# Designing a minibinder against a Sporocytophaga MutT/NUDIX protein

An isoleucine sits in a loop of the target, a MutT/NUDIX family mutator protein from Sporocytophaga, and two helices of a 63-residue minibinder meet over its side chain. Around it lie a helix bearing a serine and a glutamate, and a second loop that mixes charged and nonpolar residues. Every structure here is modeled, and every verdict on binding is computed from those models rather than measured.

Target sequence: MFMKQKAKLLFFTCPEKDTPYALLGRRISKEGEEYWWIPGGGVEEGETLFQAAARELSEELIPTKQITDTISKYQELATNPPYIQYSTGSSDNYIFFIQIQHYSGILEDKIGIVDEFEELKWFDLNNIPPTMSREFIHLKDYLTKEKIEAFMQNFDYTRFL

Starting binder sequence: MTRAEKEDLYADVRDRASEADQTGGGESYRDVLLALIARLRPVAGDDPRGQRLLRALERRAAQ

Predicted complex (target, then binder):
């Protein structure tokens, strides 16, 4: 068996004056350590990467209407959000960047938990929790409004698998 | 019930739970959750995806 593929979703919203906020979930490792990360999981046989990410979302969370509608739009149009790719020692990883249009109350709207997470919260990307997943290093170039907007605008959709 | 019909039901249950979450807690909220549980339980059967959703709703209703 070759490298396992994992597909994950980084939901973000950009207030006019502030840095981006990202949706993070608190998890407990097998060793009992708390850490924060993003929804996602393994790609199953017969799925595209984005199909896997969307399926994992539905298995882990009960999203807001705005999140659900945004995911459905991509699925309907058969298009994918911009993404980054990186490898760990155990898997090839894909993080889809999904902008949720900012609205009053978005940071307080409840996101239900089905599995995998203890808590979901929106965090200012310049004030993230100290106990992030070690994979957070792969997001360090995308932590300001300017950088994330540049990435979203310049993404080369012909590279998408 | 077909897999597709189960998934449609699960999606509707998630949508209704999300709507209830946004209106806050209270007696109406718990009644909505209990109704969703009643709809979901017979369809979930031994389906792991349905059972995970069912347990999540049951946990909320118990709070």
């Amino acid at each position: 068996m070759f490298m396992k593929q994992k597909a994950k979703l980084l939901f973000f919203t950009c207030p006019e004056k502030d840095t981006p906020y990202a949706l993070l979930g608190r998890r407990i490792s097998k060793e009992g350590e708390e850490y924060w990360w993003i929804p996602g999981g393994g790609v199953e046989e017969g799925e595209t990467l984005f199909q896997a990410a969307a399926r994992e979302l539905s298995e882990e969370l009960i999203p807001t209407k705005q999140i659900t509608d945004t995911i459905s739009k991509y699925q309907e149009l058969a298009t994918n959000p911009p993404y980054i790719q990186y490898s760990t020692g155990s898997s090839d990883n894909y993080i889809f960047f999904i902008q949720i249009q900012h609205y009053s109350g978005i940071l307080e709207d409840k996101i239900g938990i089905v599995d995998e997470f203890e808590e979901l919260k929106w965090f200012d990307l310049n004030n993230i929790p100290p106990t992030m997943s070690r994979e957070f290093i792969h997001l360090k170039d995308y932590l300001t409004k300017e950088k994330i907007e540049a990435f979203m605008q310049n993404f080369d959709y012909t590279r998408f698998l | 019930m077909t897999r597709a019909e189960k998934e449609d039901l699960y999606a509707d249950v998630r949508d209704r739970a999300s709507e209830a979450d946004q209106t806050g807690g209270g007696e109406s909220y718990r009644d909505v959750l209990l109704a969703l549980i009643a709809r979901l339980r017979p369809v979930a059967g031994d389906d792991p995806r349905g059972q995970r959703l069912l347990r999540a709703l049951e946990r909320r209703a118990a709070q």

That isoleucine is the target's Ile62, and the second loop runs from Asp109 to Asp115. All mutations are in the binder, and each candidate is made from and compared with the best design so far, initially the starting sequence.

Candidate 1. Q: Arg14, in the binder's first helix, rests against target Ile62. With arginine 14 to glutamine, is binding tightened or loosened? A: Loosened, by prediction. Gln14 still touches Ile62 and hydrogen-bonds to the target backbone at Ser58 and Leu61. However, binder Arg49 loses its hydrogen bond to target Ser58 and its salt bridge to Glu59, which may outweigh those gains.

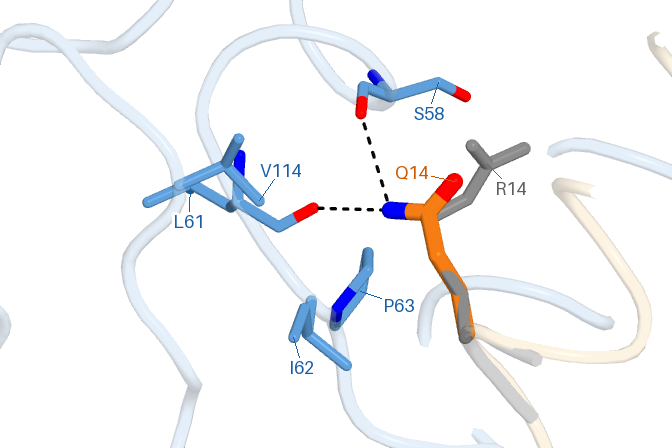
Arginine 14 to glutamine, with the old side chain gray, the new one orange, and target residues, including Ser58, Leu61 and Ile62, blue. The close-ups each come from a single predicted structure, whose polar contacts are dashed; the text goes by what most predictions agree on, which may be fewer bonds.

Candidate 2. Q: Gln22, in a binder loop, touches target Asp109 and hydrogen-bonds to the backbone of Lys110. Is glutamine 22 to leucine tolerated without loss of affinity? A: No, predicted affinity falls sharply. The model finds no reliable placement for the binder, perhaps because a leucine side chain cannot make that hydrogen bond.

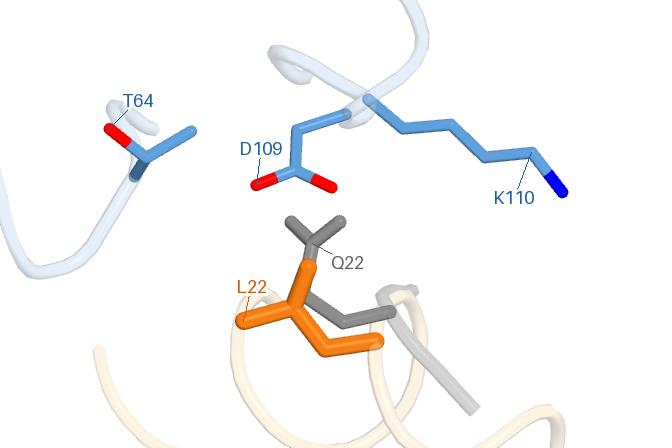
Glutamine 22 to leucine, overlaid beside target Thr64, Asp109 and Lys110.

Candidate 3. Q: Ala56, in the binder's third helix, lies against target Val114. Does alanine 56 to leucine improve complementarity at the interface? A: No, modeled binding worsens greatly. No convincing complex emerges, suggesting that the helix sits too close to the target for a bulkier side chain.

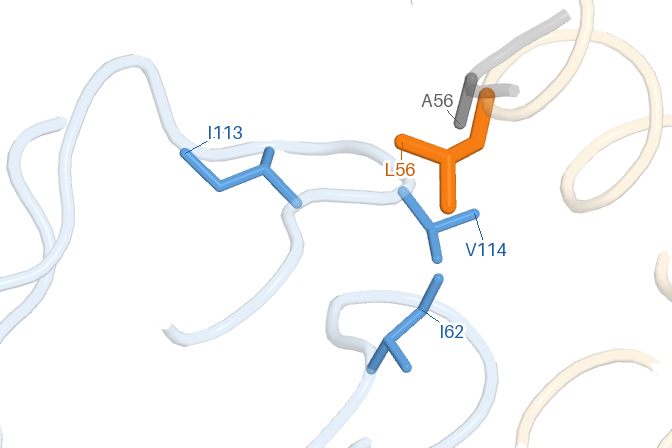
Alanine 56 to leucine, near target Ile62, Ile113 and Val114.

Candidate 4. Q: With arginine 14 to tyrosine, at a first-helix contact with target Ile62, is binding tightened or loosened? A: Much loosened, according to the model. The binder's position becomes uncertain, and a rigid ring may not fit where flexible arginine does.

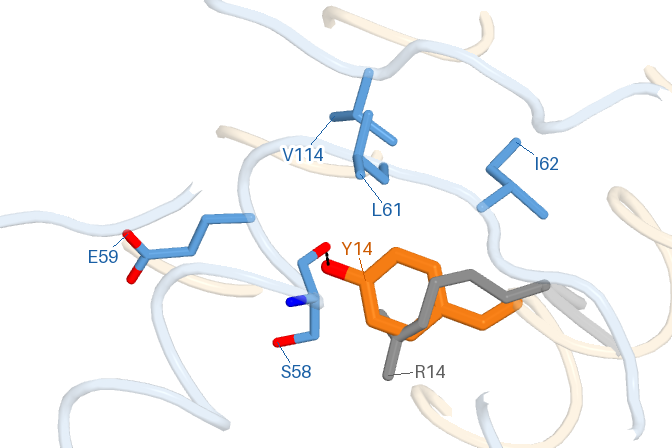
Arginine 14 to tyrosine, near target Ser58, Glu59 and Ile62.

Candidate 5. Q: Is glutamine 22 to glutamate, where the binder loop meets target Asp109 and the Lys110 backbone, tolerated without loss of affinity? A: No, a large loss is predicted, with no dependable bound structure. Glutamate keeps glutamine's shape, but its side chain cannot donate a hydrogen bond and its charge may repel Asp109.

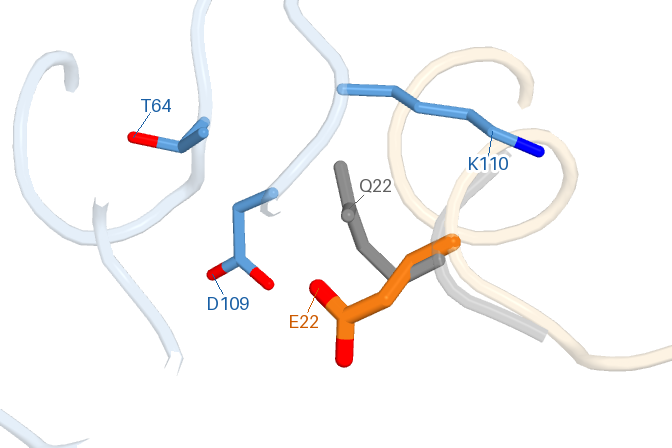
Glutamine 22 to glutamate, overlaid beside target Asp109 and Lys110.

Candidate 6. Q: Ala17, in the binder's first helix, touches target Ile62. Does alanine 17 to arginine improve complementarity? A: No, computed binding is far weaker. The model cannot settle on a complex, plausibly because a long side chain crowds a spot suited to a methyl group.

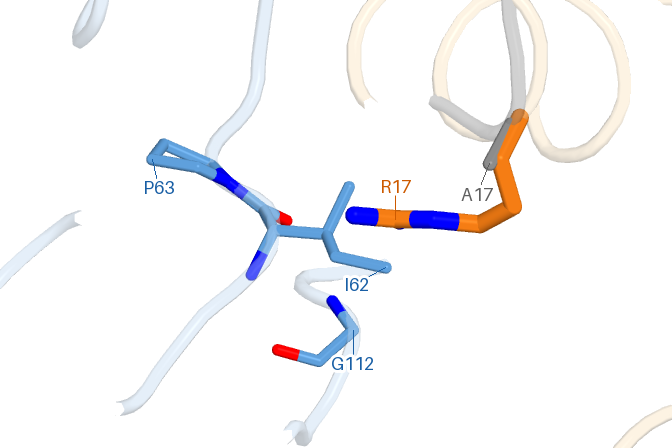
Alanine 17 to arginine, overlaid beside target Ile62, Pro63 and Gly112.

Candidate 7. Q: With glutamine 22 to isoleucine, replacing the loop residue that contacts target Asp109 and Lys110, is binding tightened or loosened? A: Greatly loosened, in the prediction, and the docking is unreliable. Like leucine and glutamate, isoleucine lacks the amide that probably secures this loop to the target.

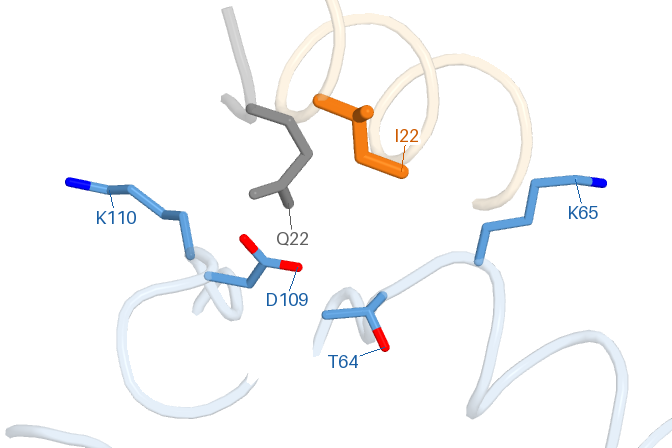
Glutamine 22 to isoleucine, near target Lys65, Asp109 and Lys110.

Candidate 8. Q: Is arginine 14 to valine, which shortens a first-helix side chain lying on target Ile62, tolerated without loss of affinity? A: No, predicted affinity drops. Val14 touches target Ser58 instead, and new contacts include binder Ser18 with target Thr68 and binder Leu53 with target Val114. The likely cost lies elsewhere: binder Ala17 leaves Ile62, and Gln22 lets go of target Asp109 and Lys110.

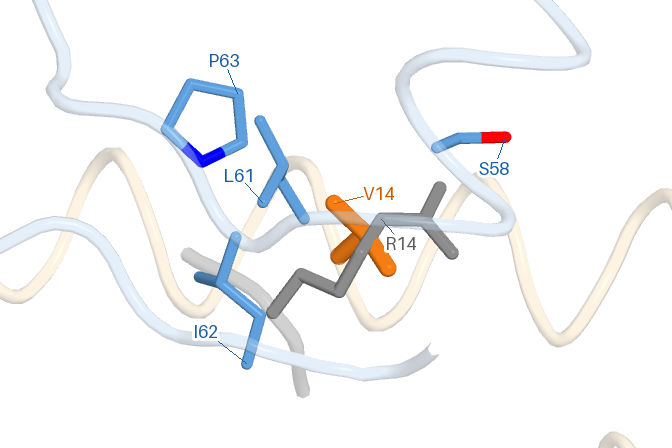
Arginine 14 to valine, near target Ser58, Leu61 and Ile62.

Candidate 9. Q: Does alanine 17 to leucine, in the first helix against target Ile62, improve complementarity? A: No, binding is expected to be much worse. The model offers no trustworthy arrangement. Since both charged arginine and nonpolar leucine fare badly here, size is the likelier problem.

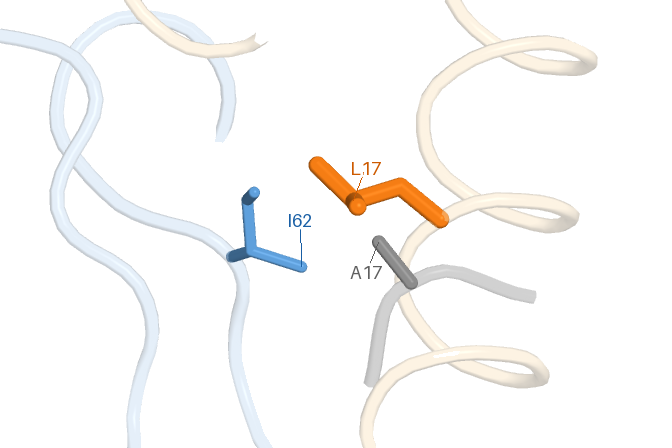
Alanine 17 to leucine, beside target Ile62.

Candidate 10. Q: Arg49, in the binder's third helix, hydrogen-bonds to target Ser58 and forms a salt bridge with Glu59. With arginine 49 to threonine, is binding tightened or loosened? A: Loosened severely, the model predicts. No well-defined complex results, probably because threonine has neither the reach nor the charge to pair with Glu59.

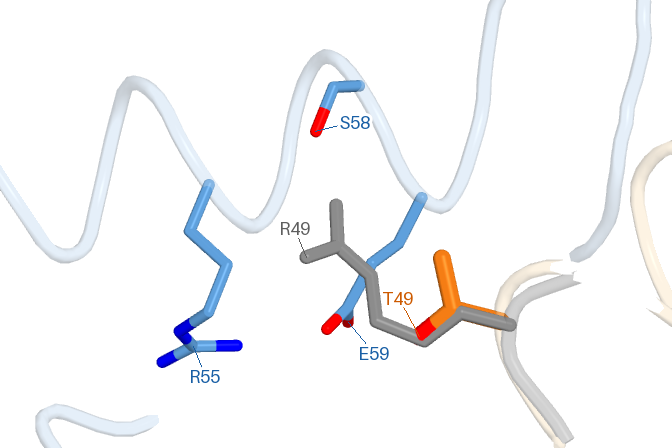
Arginine 49 to threonine, near target Arg55, Ser58 and Glu59.

Candidate 11. Q: Is arginine 14 to leucine, which makes this first-helix neighbor of target Ile62 nonpolar, tolerated without loss of affinity? A: No, computed affinity falls steeply. Leucine is ordinarily a good partner for isoleucine, and with the binder's placement in doubt, no contacts explain the result.

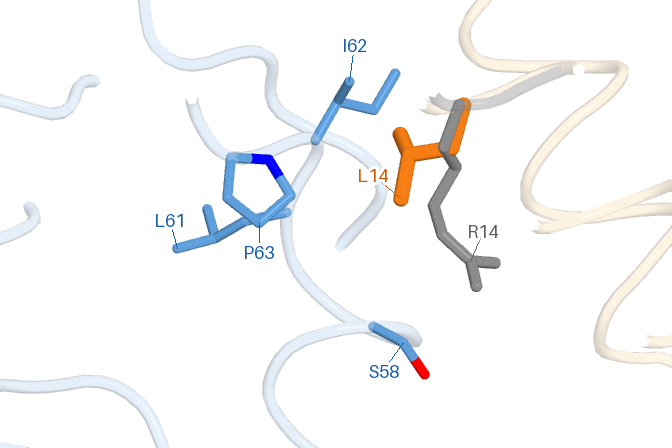
Arginine 14 to leucine, overlaid beside target Ser58, Leu61 and Ile62.

Candidate 12. Q: Does arginine 14 to isoleucine improve complementarity at the same contact with target Ile62? A: No, predicted binding worsens greatly, and no credible bound structure appears. Isoleucine is only one carbon larger than valine yet fares worse, which may reflect limited room for branched side chains.

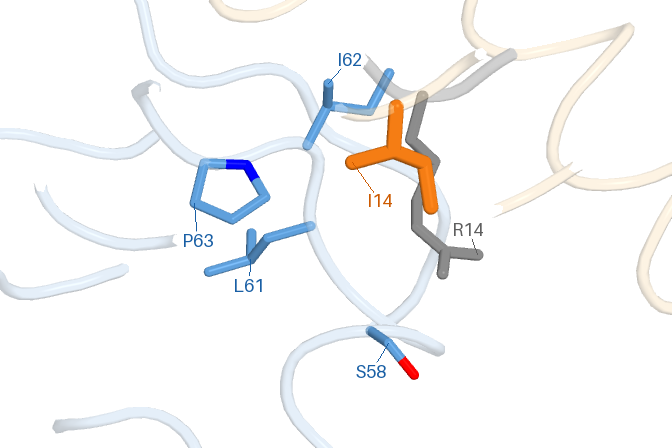
Arginine 14 to isoleucine, near target Ser58, Ile62 and Pro63.

Candidate 13. Q: Gly24, in a binder loop, only grazes target Lys110. With glycine 24 to tryptophan, is binding tightened or loosened? A: Much loosened, by computation. The model cannot place the binder with any certainty. Glycine permits backbone angles that other residues resist, so tryptophan may distort the loop or simply be too large.

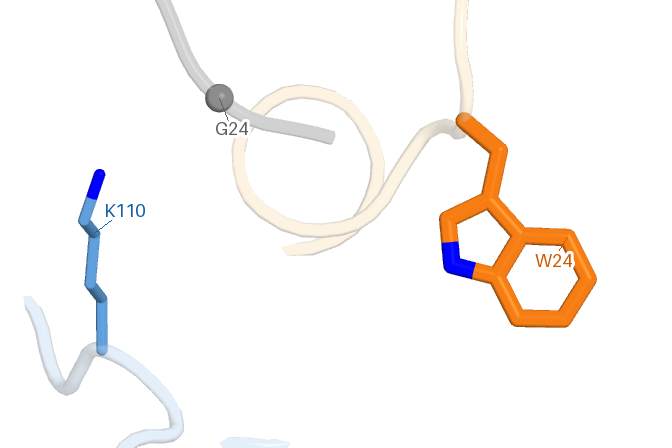
Glycine 24 to tryptophan, overlaid beside target Lys110.

Candidate 14. Q: Is arginine 49 to asparagine, at the third helix's link to target Ser58 and Glu59, tolerated without loss of affinity? A: No, the predicted loss is large, and the complex is poorly defined. Asparagine, like threonine, can hydrogen-bond, so length and positive charge seem to be what is missing.

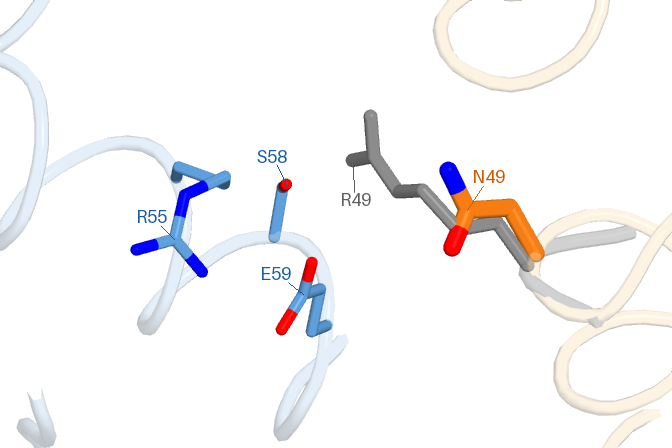
Arginine 49 to asparagine, overlaid beside target Arg55, Ser58 and Glu59.

Candidate 15. Q: Arg60, in the binder's third helix, hydrogen-bonds to the backbone of target Ile113. Does arginine 60 to leucine improve complementarity? A: Yes, predicted binding improves greatly, and this becomes the best design so far. Leu60 nestles among target Ile62, Lys110 and Gly112, and the binder shifts. Its Arg14 and Ala17 leave Ile62, Arg14 hydrogen-bonds to the backbone of target Ser58, and Gln22 leans on Lys110. Binder Ser18 trades its hydrogen bond to the backbone of target Pro63 for a backbone-to-backbone one with Lys65. Covering nonpolar surface on both target loops is probably worth more than arginine's hydrogen bond.

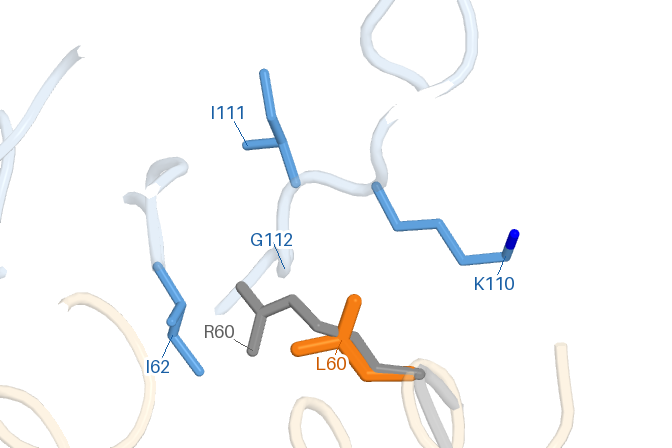
Arginine 60 to leucine, overlaid beside target Ile62, Lys110 and Gly112.

Candidate 16. Q: In the Leu60 design, binder loop residue Asp21 rests against target Lys65. With aspartate 21 to glutamate, is binding tightened or loosened? A: Loosened, the model suggests. The longer Glu21 touches target Thr64 and brings its negative charge close to Asp109. Repulsion may explain why binder Gln22 loses its Asp109 contact and Lys110 hydrogen bond, while binder Ser18 switches back from target Lys65 to Pro63.

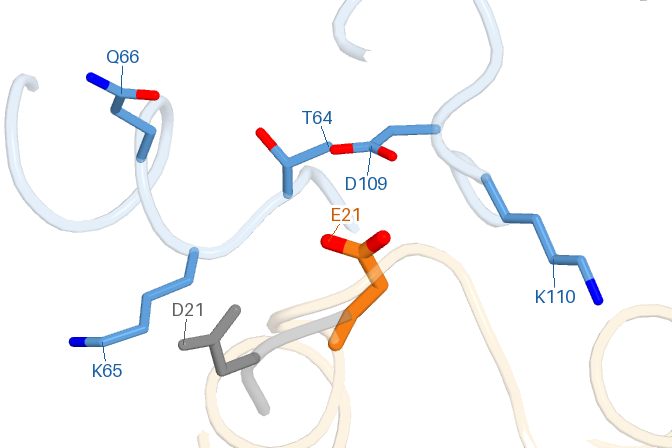
Aspartate 21 to glutamate, near target Thr64, Lys65 and Asp109.

Candidate 17. Q: Is alanine 56 to tryptophan, where the third helix meets target Val114, tolerated without loss of affinity? A: No, expected affinity is far lower. As with leucine here, no reliable complex forms in the model, which again points to a lack of room.

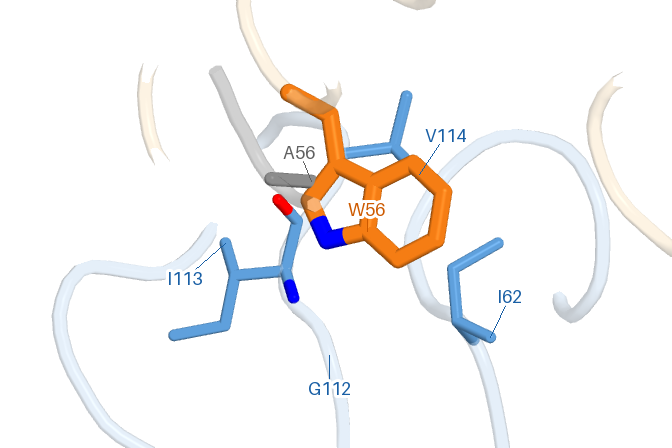
Alanine 56 to tryptophan, near target Ile62, Ile113 and Val114.

Candidate 18. Q: With Leu60 present, binder Gln22 touches target Asp109 and Lys110 and hydrogen-bonds to the latter's backbone. Does glutamine 22 to isoleucine improve complementarity in this setting? A: No, modeled binding worsens sharply. Ile22 merely brushes target Lys65, and although binder Ser18 gains a hydrogen bond to the backbone of target Pro63, that apparently cannot replace glutamine's hold.

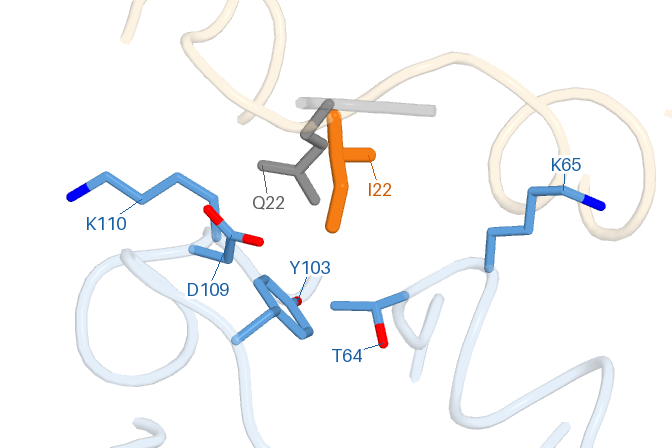
Glutamine 22 to isoleucine, near target Thr64, Lys65, Asp109 and Lys110.

Candidate 19. Q: In the Leu60 design, first-helix Arg14 touches target Ser58 and hydrogen-bonds to its backbone. With arginine 14 to valine, is binding tightened or loosened? A: Tightened, by prediction, and the mutation is kept. Val14 contacts both Ser58 and Ile62 of the target, binder Leu53 reaches target Val114, and binder Arg49 picks up the Glu59 salt bridge seen at the start. The same mutation hurt the starting design, so the shift accompanying Leu60 probably positions valine where it can reach Ile62.

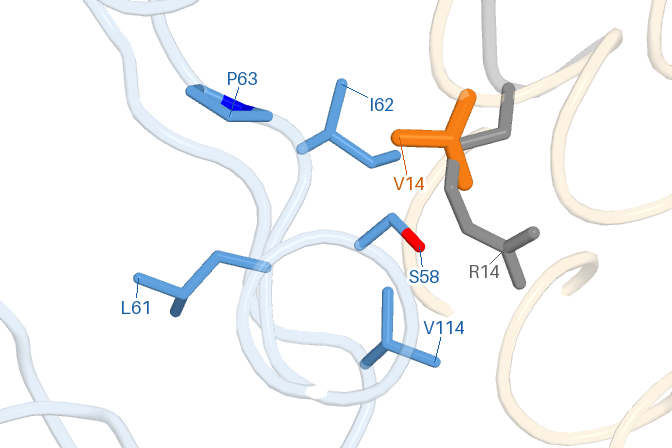
Arginine 14 to valine, near target Ser58, Ile62 and Val114.

The best design overall combines arginine 60 to leucine with arginine 14 to valine. It is predicted to bind far better than the start, with a confidently modeled interface.

Final binder sequence: MTRAEKEDLYADVVDRASEADQTGGGESYRDVLLALIARLRPVAGDDPRGQRLLRALERLAAQ

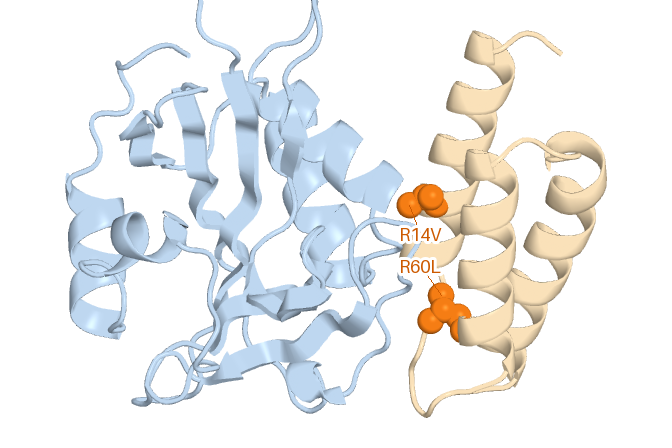
The whole final complex, with the target pale blue, the binder pale orange, and binder Val14 and Leu60 as orange spheres.

The predictions favor a nonpolar center over the target's Ile62 and Val114. Binder Val14, Leu53, Leu57 and Leu60 surround Ile62, while Leu53 and a small Ala56 meet Val114. Leucine at position 60 brings the largest predicted gain, and valine at 14 helps only in its company.

Around that center, they favor specific polar partners. Binder position 22 suits glutamine, which hydrogen-bonds to the backbone of target Lys110. Long, positive arginines at 49 and 52 pair with target Glu59 and Asp115, and binder Ser18 hydrogen-bonds to target Lys65 and Thr68, although positions 18 and 52 are untested by mutation.

The predictions disfavor bulk in place of the binder's Ala17, Gly24 or Ala56, short neutral residues at 49, loss of the amide at 22, and an acidic side chain extended toward target Asp109. Added hydrophobicity alone is not enough: leucine, isoleucine and tyrosine at position 14 all fare badly in the starting design, despite nonpolar Ile62 nearby.